# Side-chain requirements at a helix and strand edge of a Roadblock/LAMTOR2 protein

An exposed β-strand beside a partly hydrophobic helix poses a double chemical problem: a binder must satisfy the strand's backbone hydrogen bonds while covering nonpolar side chains bordered by charges. The target here, a Roadblock/LAMTOR2 domain-containing protein from Myxococcia, presents such a site to a 63-residue minibinder.

Target sequence: MELEEILQALCGRVPEAIAAVLCDFEGELVVSARGEAQLPEGAEESLFDHVPRARRLTIPEPEYLLRLAAAEPCAILRMFHESGARIGLGALREIEVRYASVDMLVRQLSHEYYVVLFLRRPSLMALARHGLRAAGLAIEPHLA

Starting binder: MKTKYEEAKELLDEALALGPADVTIRIDANTGKAEVEVESPNPEIKRLFERFIKNLEELLKEE

Computed backbone of the complex, before any changes:
Amino acid sequence: MELEEILQALCGRVPEAIAAVLCDFEGELVVSARGEAQLPEGAEESLFDHVPRARRLTIPEPEYLLRLAAAEPCAILRMFHESGARIGLGALREIEVRYASVDMLVRQLSHEYYVVLFLRRPSLMALARHGLRAAGLAIEPHLA
Amino acid sequence: MKTKYEEAKELLDEALALGPADVTIRIDANTGKAEVEVESPNPEIKRLFERFIKNLEELLKEE
Repeated sequence: MELEEILQALCGRVPEAIAAVLCDFEGELVVSARGEAQLPEGAEESLFDHVPRARRLTIPEPEYLLRLAAAEPCAILRMFHESGARIGLGALREIEVRYASVDMLVRQLSHEYYVVLFLRRPSLMALARHGLRAAGLAIEPHLA
Repeated sequence: MKTKYEEAKELLDEALALGPADVTIRIDANTGKAEVEVESPNPEIKRLFERFIKNLEELLKEE
């Protein structure tokens, strides 16, 4: 099963899913998939716009979600990565970030990769967490 | 004089050196507050992460 198909299945399992992305710790998008939920109007007001457009992948939607994936969780994940590499175990499993109308769930897959699921609020968080964990288990064998 | 980043990283290094843990971080971007859930057989690891999350809150506010 290809990585994109795994992300598509994740988005299909979670009705509130706006998008799912697989990123490396440098913020480069590896693969993405669109969910059925639409990004609420004004959601970008609560978000960062630091991610350079020149590094955008060809899958566009929505651009602000890409910025989220590269900015806040990347800094936290990098800190854990640096510590985990020294100890040989990444202890951080998940980051959840709540915005005004969007939830962002992040699951670390390895020292170098993480998967992000963006959800329109209100969302079935338990279902989303379960789906994200299952997708992570399916993705990990494809990462060297 | 240590930065907030350096203090947070030292707490993280210390916590992870004590043993295994499963950690979930939850952030409310609207308020700037953060919480941590730690599952570990060593209660000292949880205490270190509770200090870590306080430093992380400050880092997130500075952005």

Initially, the binder's first strand pairs with target residues Ala91 to Arg98, while its two helices cover target Met79, Phe80 and their neighbours. Each mutant derives from the best design so far, called the parent. All structures and binding effects are computed estimates that await experimental confirmation.

## 1. Leu16→Trp + Asp22→Tyr

Leu16, in the binder's first helix, rests against target Ser83 and Ile87, while strand residue Asp22 grazes target Ala91 and Arg93. With both substitutions, the binder is predicted to perform like the parent, which is retained.

Trp16 additionally reaches target Phe80, Gly90 and Ala91, and Tyr22 lies against Ala91 and Arg93. The wider contact brings no evident benefit.

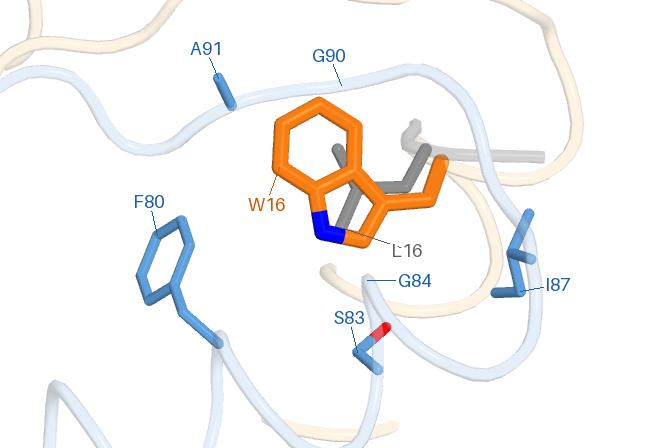
Leu16→Trp, with the old side chain gray, the new one orange and target residues, including Phe80, Ser83 and Ile87, blue. These views use one predicted model apiece and draw its polar contacts as dashes; some don't hold up in repeat predictions, and the text doesn't count them.

## 2. Leu59→Tyr + Leu60→Met

In the binder's second helix, Leu59 brushes target Met79 and Leu60 makes no lasting contact. Predicted binding improves after these substitutions, and the mutant becomes the parent.

Tyr59 and Met60 only skim target Ala75 and Ile76, respectively. Elsewhere, binder Lys9 gains a hydrogen bond to target Ser83, and binder Val23 meets target Phe80. The benefit may therefore be indirect.

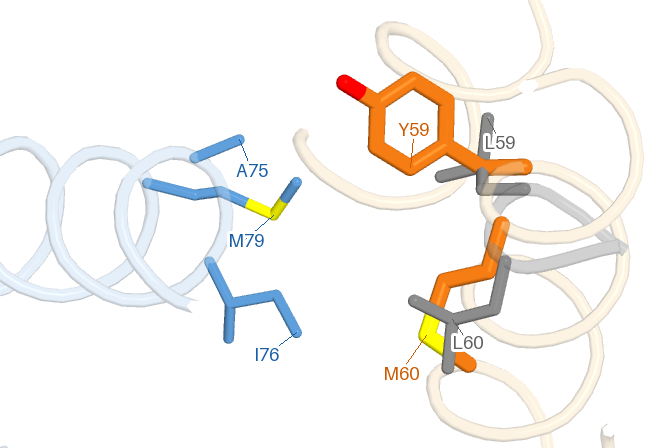
Leu59→Tyr + Leu60→Met beside target Ala75, Ile76 and Met79.

## 3. Leu12→Asn + Ala21→Gly

Leu12, in the binder's first helix, nestles among target Met79, Phe80 and Ser83; loop residue Ala21 scarcely reaches target Ala91. For this pair, predicted binding is far lower, and the parent stands.

No reliable bound arrangement emerges. Asparagine may suit the nonpolar patch poorly, and glycine may loosen the loop, but their effects cannot be separated.

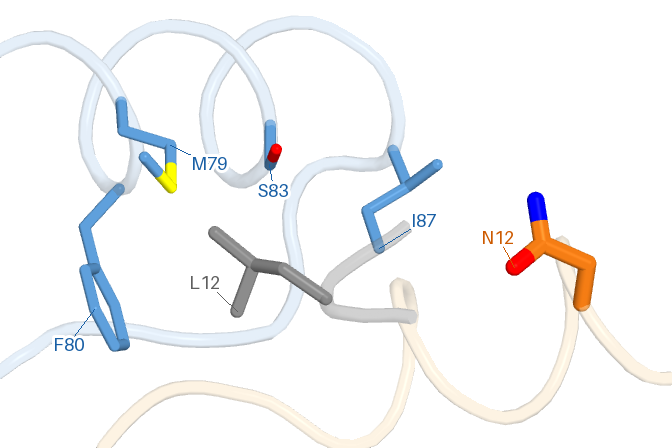
Leu12→Asn, overlaid on the parent's pose, with target Met79, Phe80, Ser83 and Ile87.

## 4. Ala21→Gly + Ala29→Leu

These alanines flank the binder's first strand. Ala21 grazes target Ala91, while Ala29 pairs with the backbone of target Arg98 and touches Tyr99. The mutant is predicted to underperform the parent by a wide margin and is discarded.

Its placement is uncertain. Leucine could crowd the strand's end, although the glycine shared with the previous mutant could also be responsible.

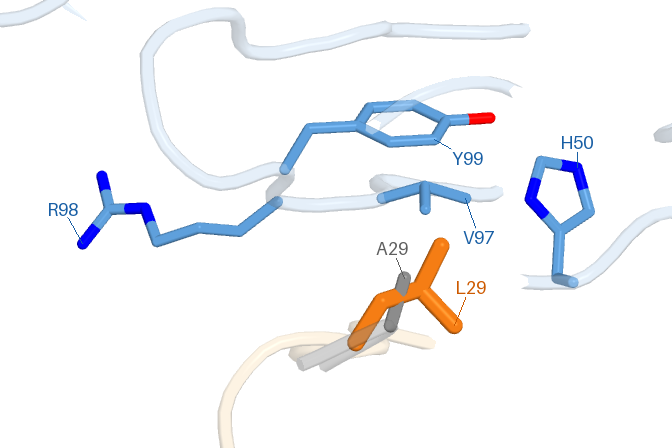
Ala29→Leu near target His50, Val97, Arg98 and Tyr99.

## 5. Lys9→Ala + Tyr59→Lys

Lys9, in the binder's first helix, touches target Met79 and hydrogen-bonds to Ser83, close to the like-charged Arg86. Binder Tyr59 skims target Ala75. Modelled binding deteriorates sharply, so neither substitution is kept.

Neither new residue holds a contact, and binder Val23 leaves target Phe80. Any relief of charge repulsion seems outweighed by lost packing and hydrogen bonding.

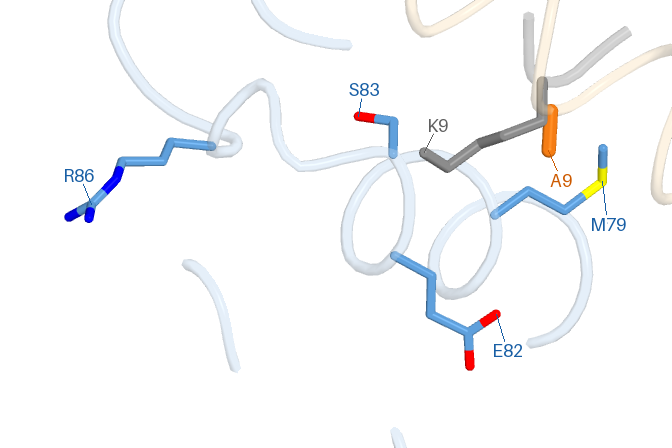
Lys9→Ala beside target Met79, Glu82, Ser83 and Arg86.

## 6. Asp22→Glu + Asn30→Gln

In the parent, Asp22 forms a salt bridge with target Arg93, and loop residue Asn30 lies against target Tyr99. For these substitutions, predicted binding is higher, and both are carried forward.

Glu22 keeps the salt bridge, Gln30 meets target Ala100, and binder Tyr59 settles against target Ala75. Each substitution adds one methylene, which may let the same polar groups sit more comfortably at the ends of the paired strand.

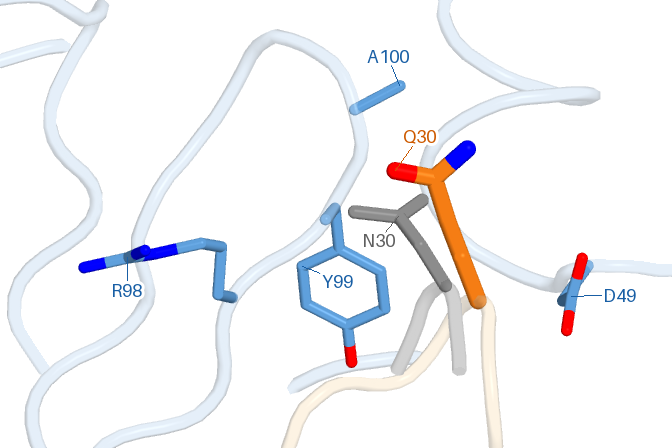
Asn30→Gln near target Asp49, Arg98, Tyr99 and Ala100.

## 7. Leu12→Thr + Ala21→Lys

Binder Leu12 covers target Met79, Phe80 and Ser83, whereas Ala21 only brushes target Ala91. The mutant is predicted to fall far short of the parent and is set aside.

The binder shifts position. Thr12 meets target His111, Lys21 pairs with the backbone of target Ala91, and binder Tyr5 and Ala8 leave target Met79. As with asparagine, a polar residue at position 12 may fail to anchor the helix.

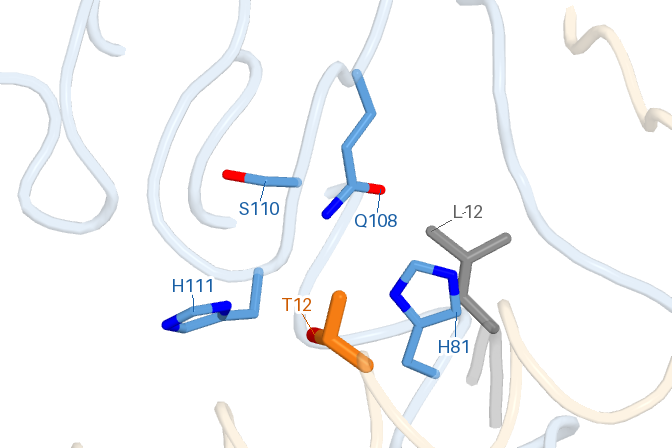
Leu12→Thr, with the parent overlaid on the mutant's pose, near target His81, Gln108, Ser110 and His111.

## 8. Thr24→Ile + Glu63→Gln

Thr24, on the binder's strand, contacts target Glu94; the terminal Glu63 has no persistent partner. Computed binding improves, making this mutant the parent.

Ile24 rests against target Arg93, while Gln63 stays free. Isoleucine preserves the β-branching that suits a strand and may fit arginine's aliphatic stem. Removing a negative charge could also help, since Glu63 lies near target Glu72 in the starting design.

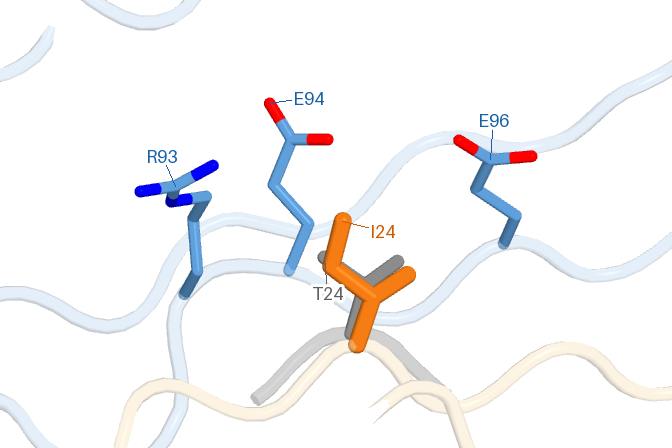
Thr24→Ile opposite target Arg93, Glu94 and Glu96.

## 9. Leu11→Ile + Val23→Ile

Leu11, in the binder's first helix, has no stable target contact. Strand residue Val23 touches target Phe80 and Leu92 and pairs with the backbone of Ala91 and Arg93. For this mutant, predicted binding is lower, and the parent remains.

Ile23 adds a backbone bond to target Glu94 but loses Phe80, and binder Tyr59 leaves target Ala75. Isoleucine's weaker helix preference at position 11 may contribute.

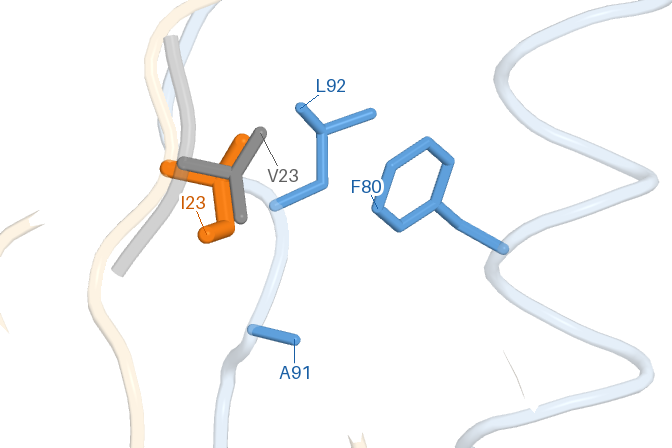
Val23→Ile beside target Phe80, Ala91 and Leu92.

## 10. Val23→Ile + Phe49→Met

Binder Val23 and Phe49, the latter in the second helix, both lean on target Phe80. The mutant is predicted to match the parent and is not adopted.

Ile23 keeps Phe80 here and adds packing against target Ala91, while Met49 only grazes Phe80. A gain may offset a loss, or both substitutions may be nearly neutral.

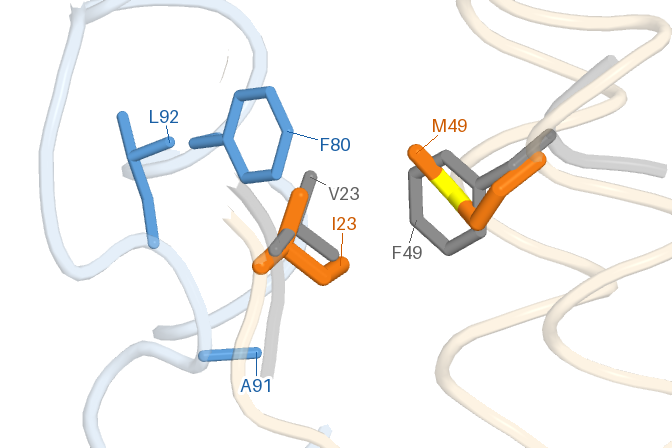
Val23→Ile + Phe49→Met around target Phe80, Ala91 and Leu92.

## 11. Glu22→Arg + Val23→Ile

Binder Glu22 forms the salt bridge to target Arg93, and Val23 sits against target Phe80 and Leu92. Predicted binding deteriorates after these substitutions, leaving the parent in place.

Ile23 preserves valine's contacts, but Arg22 puts a positive charge beside Arg93. Exchanging attraction for repulsion is the likelier cause, although it is not tested alone.

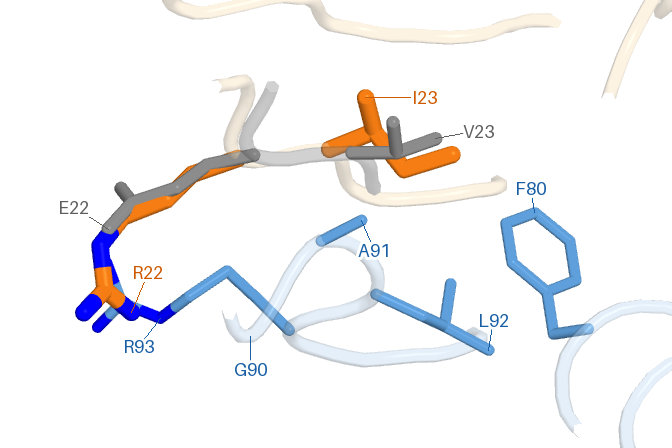
Glu22→Arg + Val23→Ile near target Phe80, Leu92 and Arg93.

## 12. Leu16→Ile + Ile27→Met

Binder Leu16 touches target Ile87; strand residue Ile27 contacts target Val97 and pairs with the backbone of Glu96 and Arg98. For this combination, modelled binding is lower, and it is dropped.

Ile16 touches target Ser83 as well as Ile87. Met27 keeps the backbone bonds but trades Val97 for target Ile76, suggesting that a flexible, unbranched chain supports the strand junction less well.

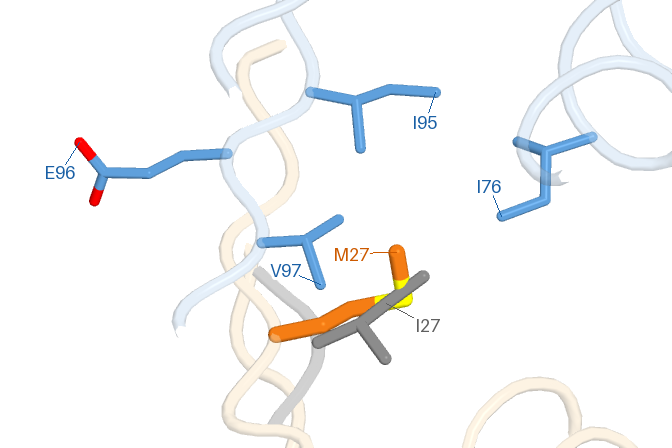
Ile27→Met among target Ile76, Ile95, Glu96 and Val97.

## 13. Leu12→Ile + Ala29→Pro

Binder Leu12 contacts target Met79, Phe80 and Ser83, and Ala29 bonds to the backbone of target Arg98. The mutant is predicted to underperform the parent severely and is discarded.

Ile12 loses Ser83. Pro29 touches target Val97 and Tyr99 but forfeits the backbone bond, consistent with proline's lack of an amide hydrogen. Either change could account for the decline.

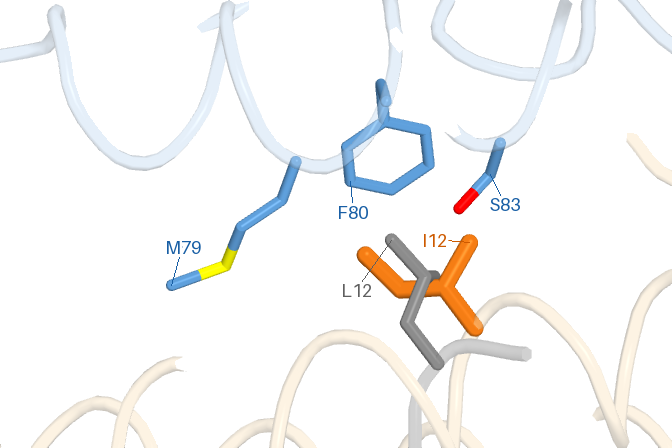
Leu12→Ile against target Met79, Phe80 and Ser83.

## 14. Asp13→Glu + Ala29→Val

Asp13, in the binder's first helix, hydrogen-bonds to target Ser83 and Arg86; Ala29 adjoins target Arg98 and Tyr99. Computed binding deteriorates greatly, and the parent is kept.

Glu13 forms a salt bridge with Arg86 but loses Ser83. Val29 retains alanine's contacts, yet binder Ala8 and Tyr59 lose their packing on the target helix. Extra bulk at either substituted site may disturb how the binder sits.

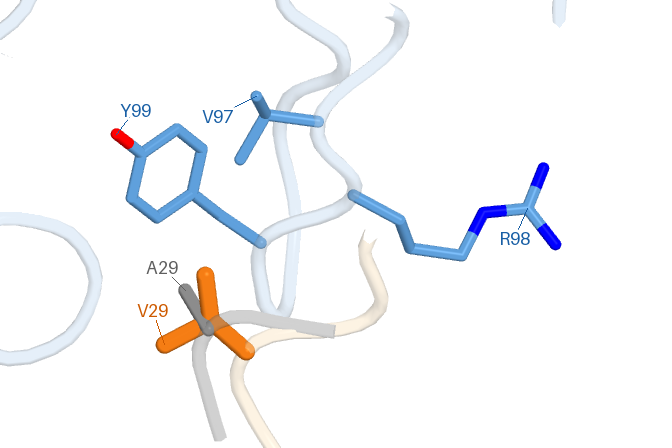
Ala29→Val beside target Val97, Arg98 and Tyr99.

## 15. Tyr5→Ile + Lys9→His

Tyr5 and Lys9, a turn apart in the binder's first helix, both lie against target Met79. For these substitutions, predicted binding is much lower, and neither is retained.

Both new residues still reach Met79, but binder Ala8 loses it and Tyr59 leaves target Ala75. The shorter side chains may cover the helix less well, though the contacts do not fully explain so large an effect.

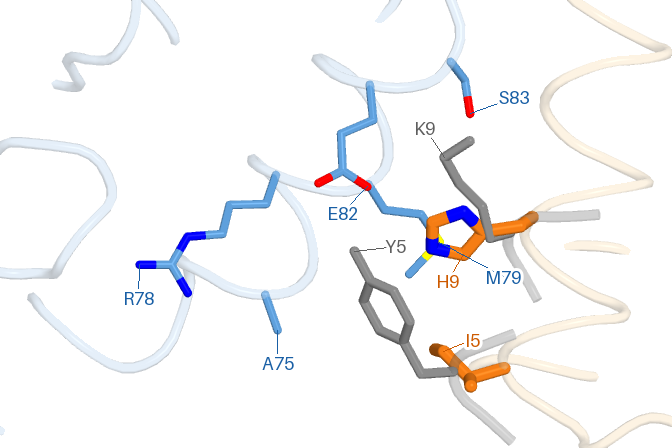
Tyr5→Ile + Lys9→His near target Arg78, Met79 and Glu82.

## 16. Asp28→Arg + Tyr59→Ser

Asp28, ending the binder's first strand, lightly touches target Arg98, while Tyr59 rests on target Ala75. The mutant is predicted to perform far below the parent and is not carried forward.

The complex cannot be modelled with confidence. Repulsion between the two arginines and loss of tyrosine's packing surface are both plausible causes.

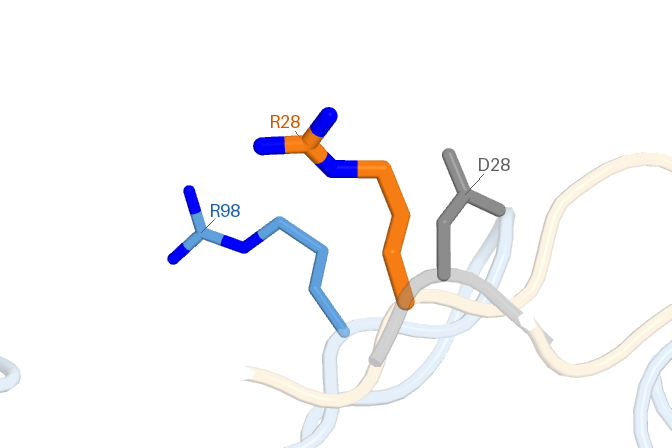
Asp28→Arg beside target Arg98.

## 17. Asp13→Asn + Arg26→His

Binder Asp13 hydrogen-bonds to target Ser83 and Arg86. Strand residue Arg26 forms a salt bridge with target Glu96 but also lies near target Arg129. Predicted binding remains comparable, so the parent stays.

Asn13 keeps the bond to Ser83, and His26 hydrogen-bonds to Glu96. Reduced repulsion from Arg129, and a new salt bridge from binder Lys9 to target Glu82, may compensate for the lost ion pair.

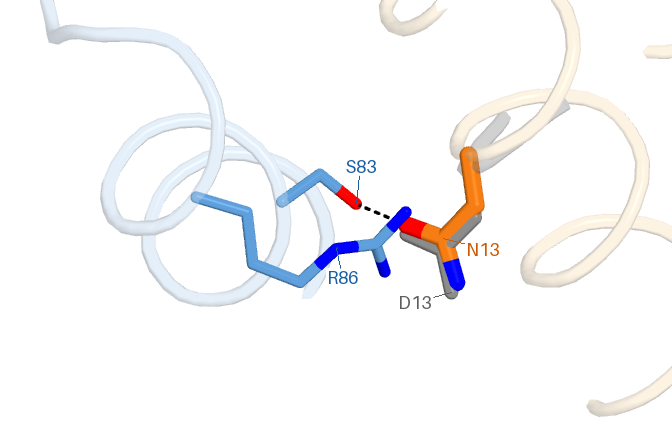
Asp13→Asn beside target Ser83 and Arg86.

## The resulting design and what the target favors

The best design is mutant 8, which carries Asp22→Glu + Thr24→Ile + Asn30→Gln + Leu59→Tyr + Leu60→Met + Glu63→Gln. It is predicted to bind far better than the starting binder, with a confidently modelled interface.

Final binder: MKTKYEEAKELLDEALALGPAEVIIRIDAQTGKAEVEVESPNPEIKRLFERFIKNLEEYMKEQ

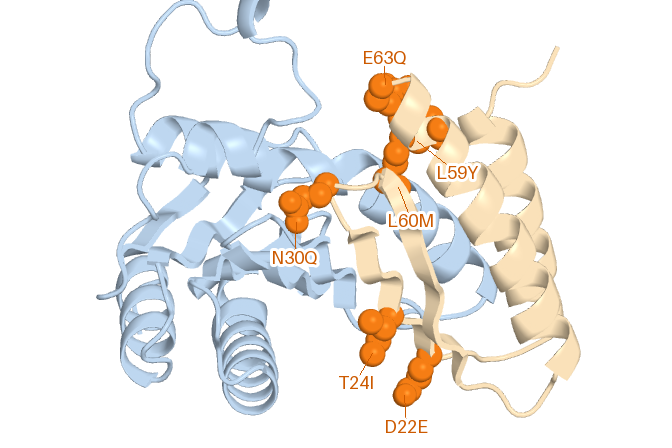
The final complex, with the target pale blue, the binder pale orange and side chains that differ from the start as orange spheres.

The predictions favor a binder whose residues 23, 25, 27 and 29 pair with the target backbone from Ala91 to Arg98. Branched hydrophobic side chains at 23, 25 and 27 cover target Phe80, Leu92 and Val97, and a small alanine follows at 29. Over target Met79 and Phe80, the favored arrangement centers on binder Leu12, supported by Tyr5, Ala8, Lys9, Phe49 and Phe52.

Around this core, the models favor a short hydrogen-bonding residue at binder position 13 for target Ser83, glutamate at 22 and isoleucine at 24 for target Arg93, and a polar partner at 26 for target Glu96. Binder Gln30 and Tyr59 extend the interface to target Ala100 and Ala75.

Because the substitutions come in pairs, individual preferences remain inferences. With that caution, the predictions argue against polar or β-branched replacements for binder Leu12, larger residues or proline at 29, shorter side chains at 5, 9 and 59, and positive charges at 22 or 28, where the binder faces the target's arginines.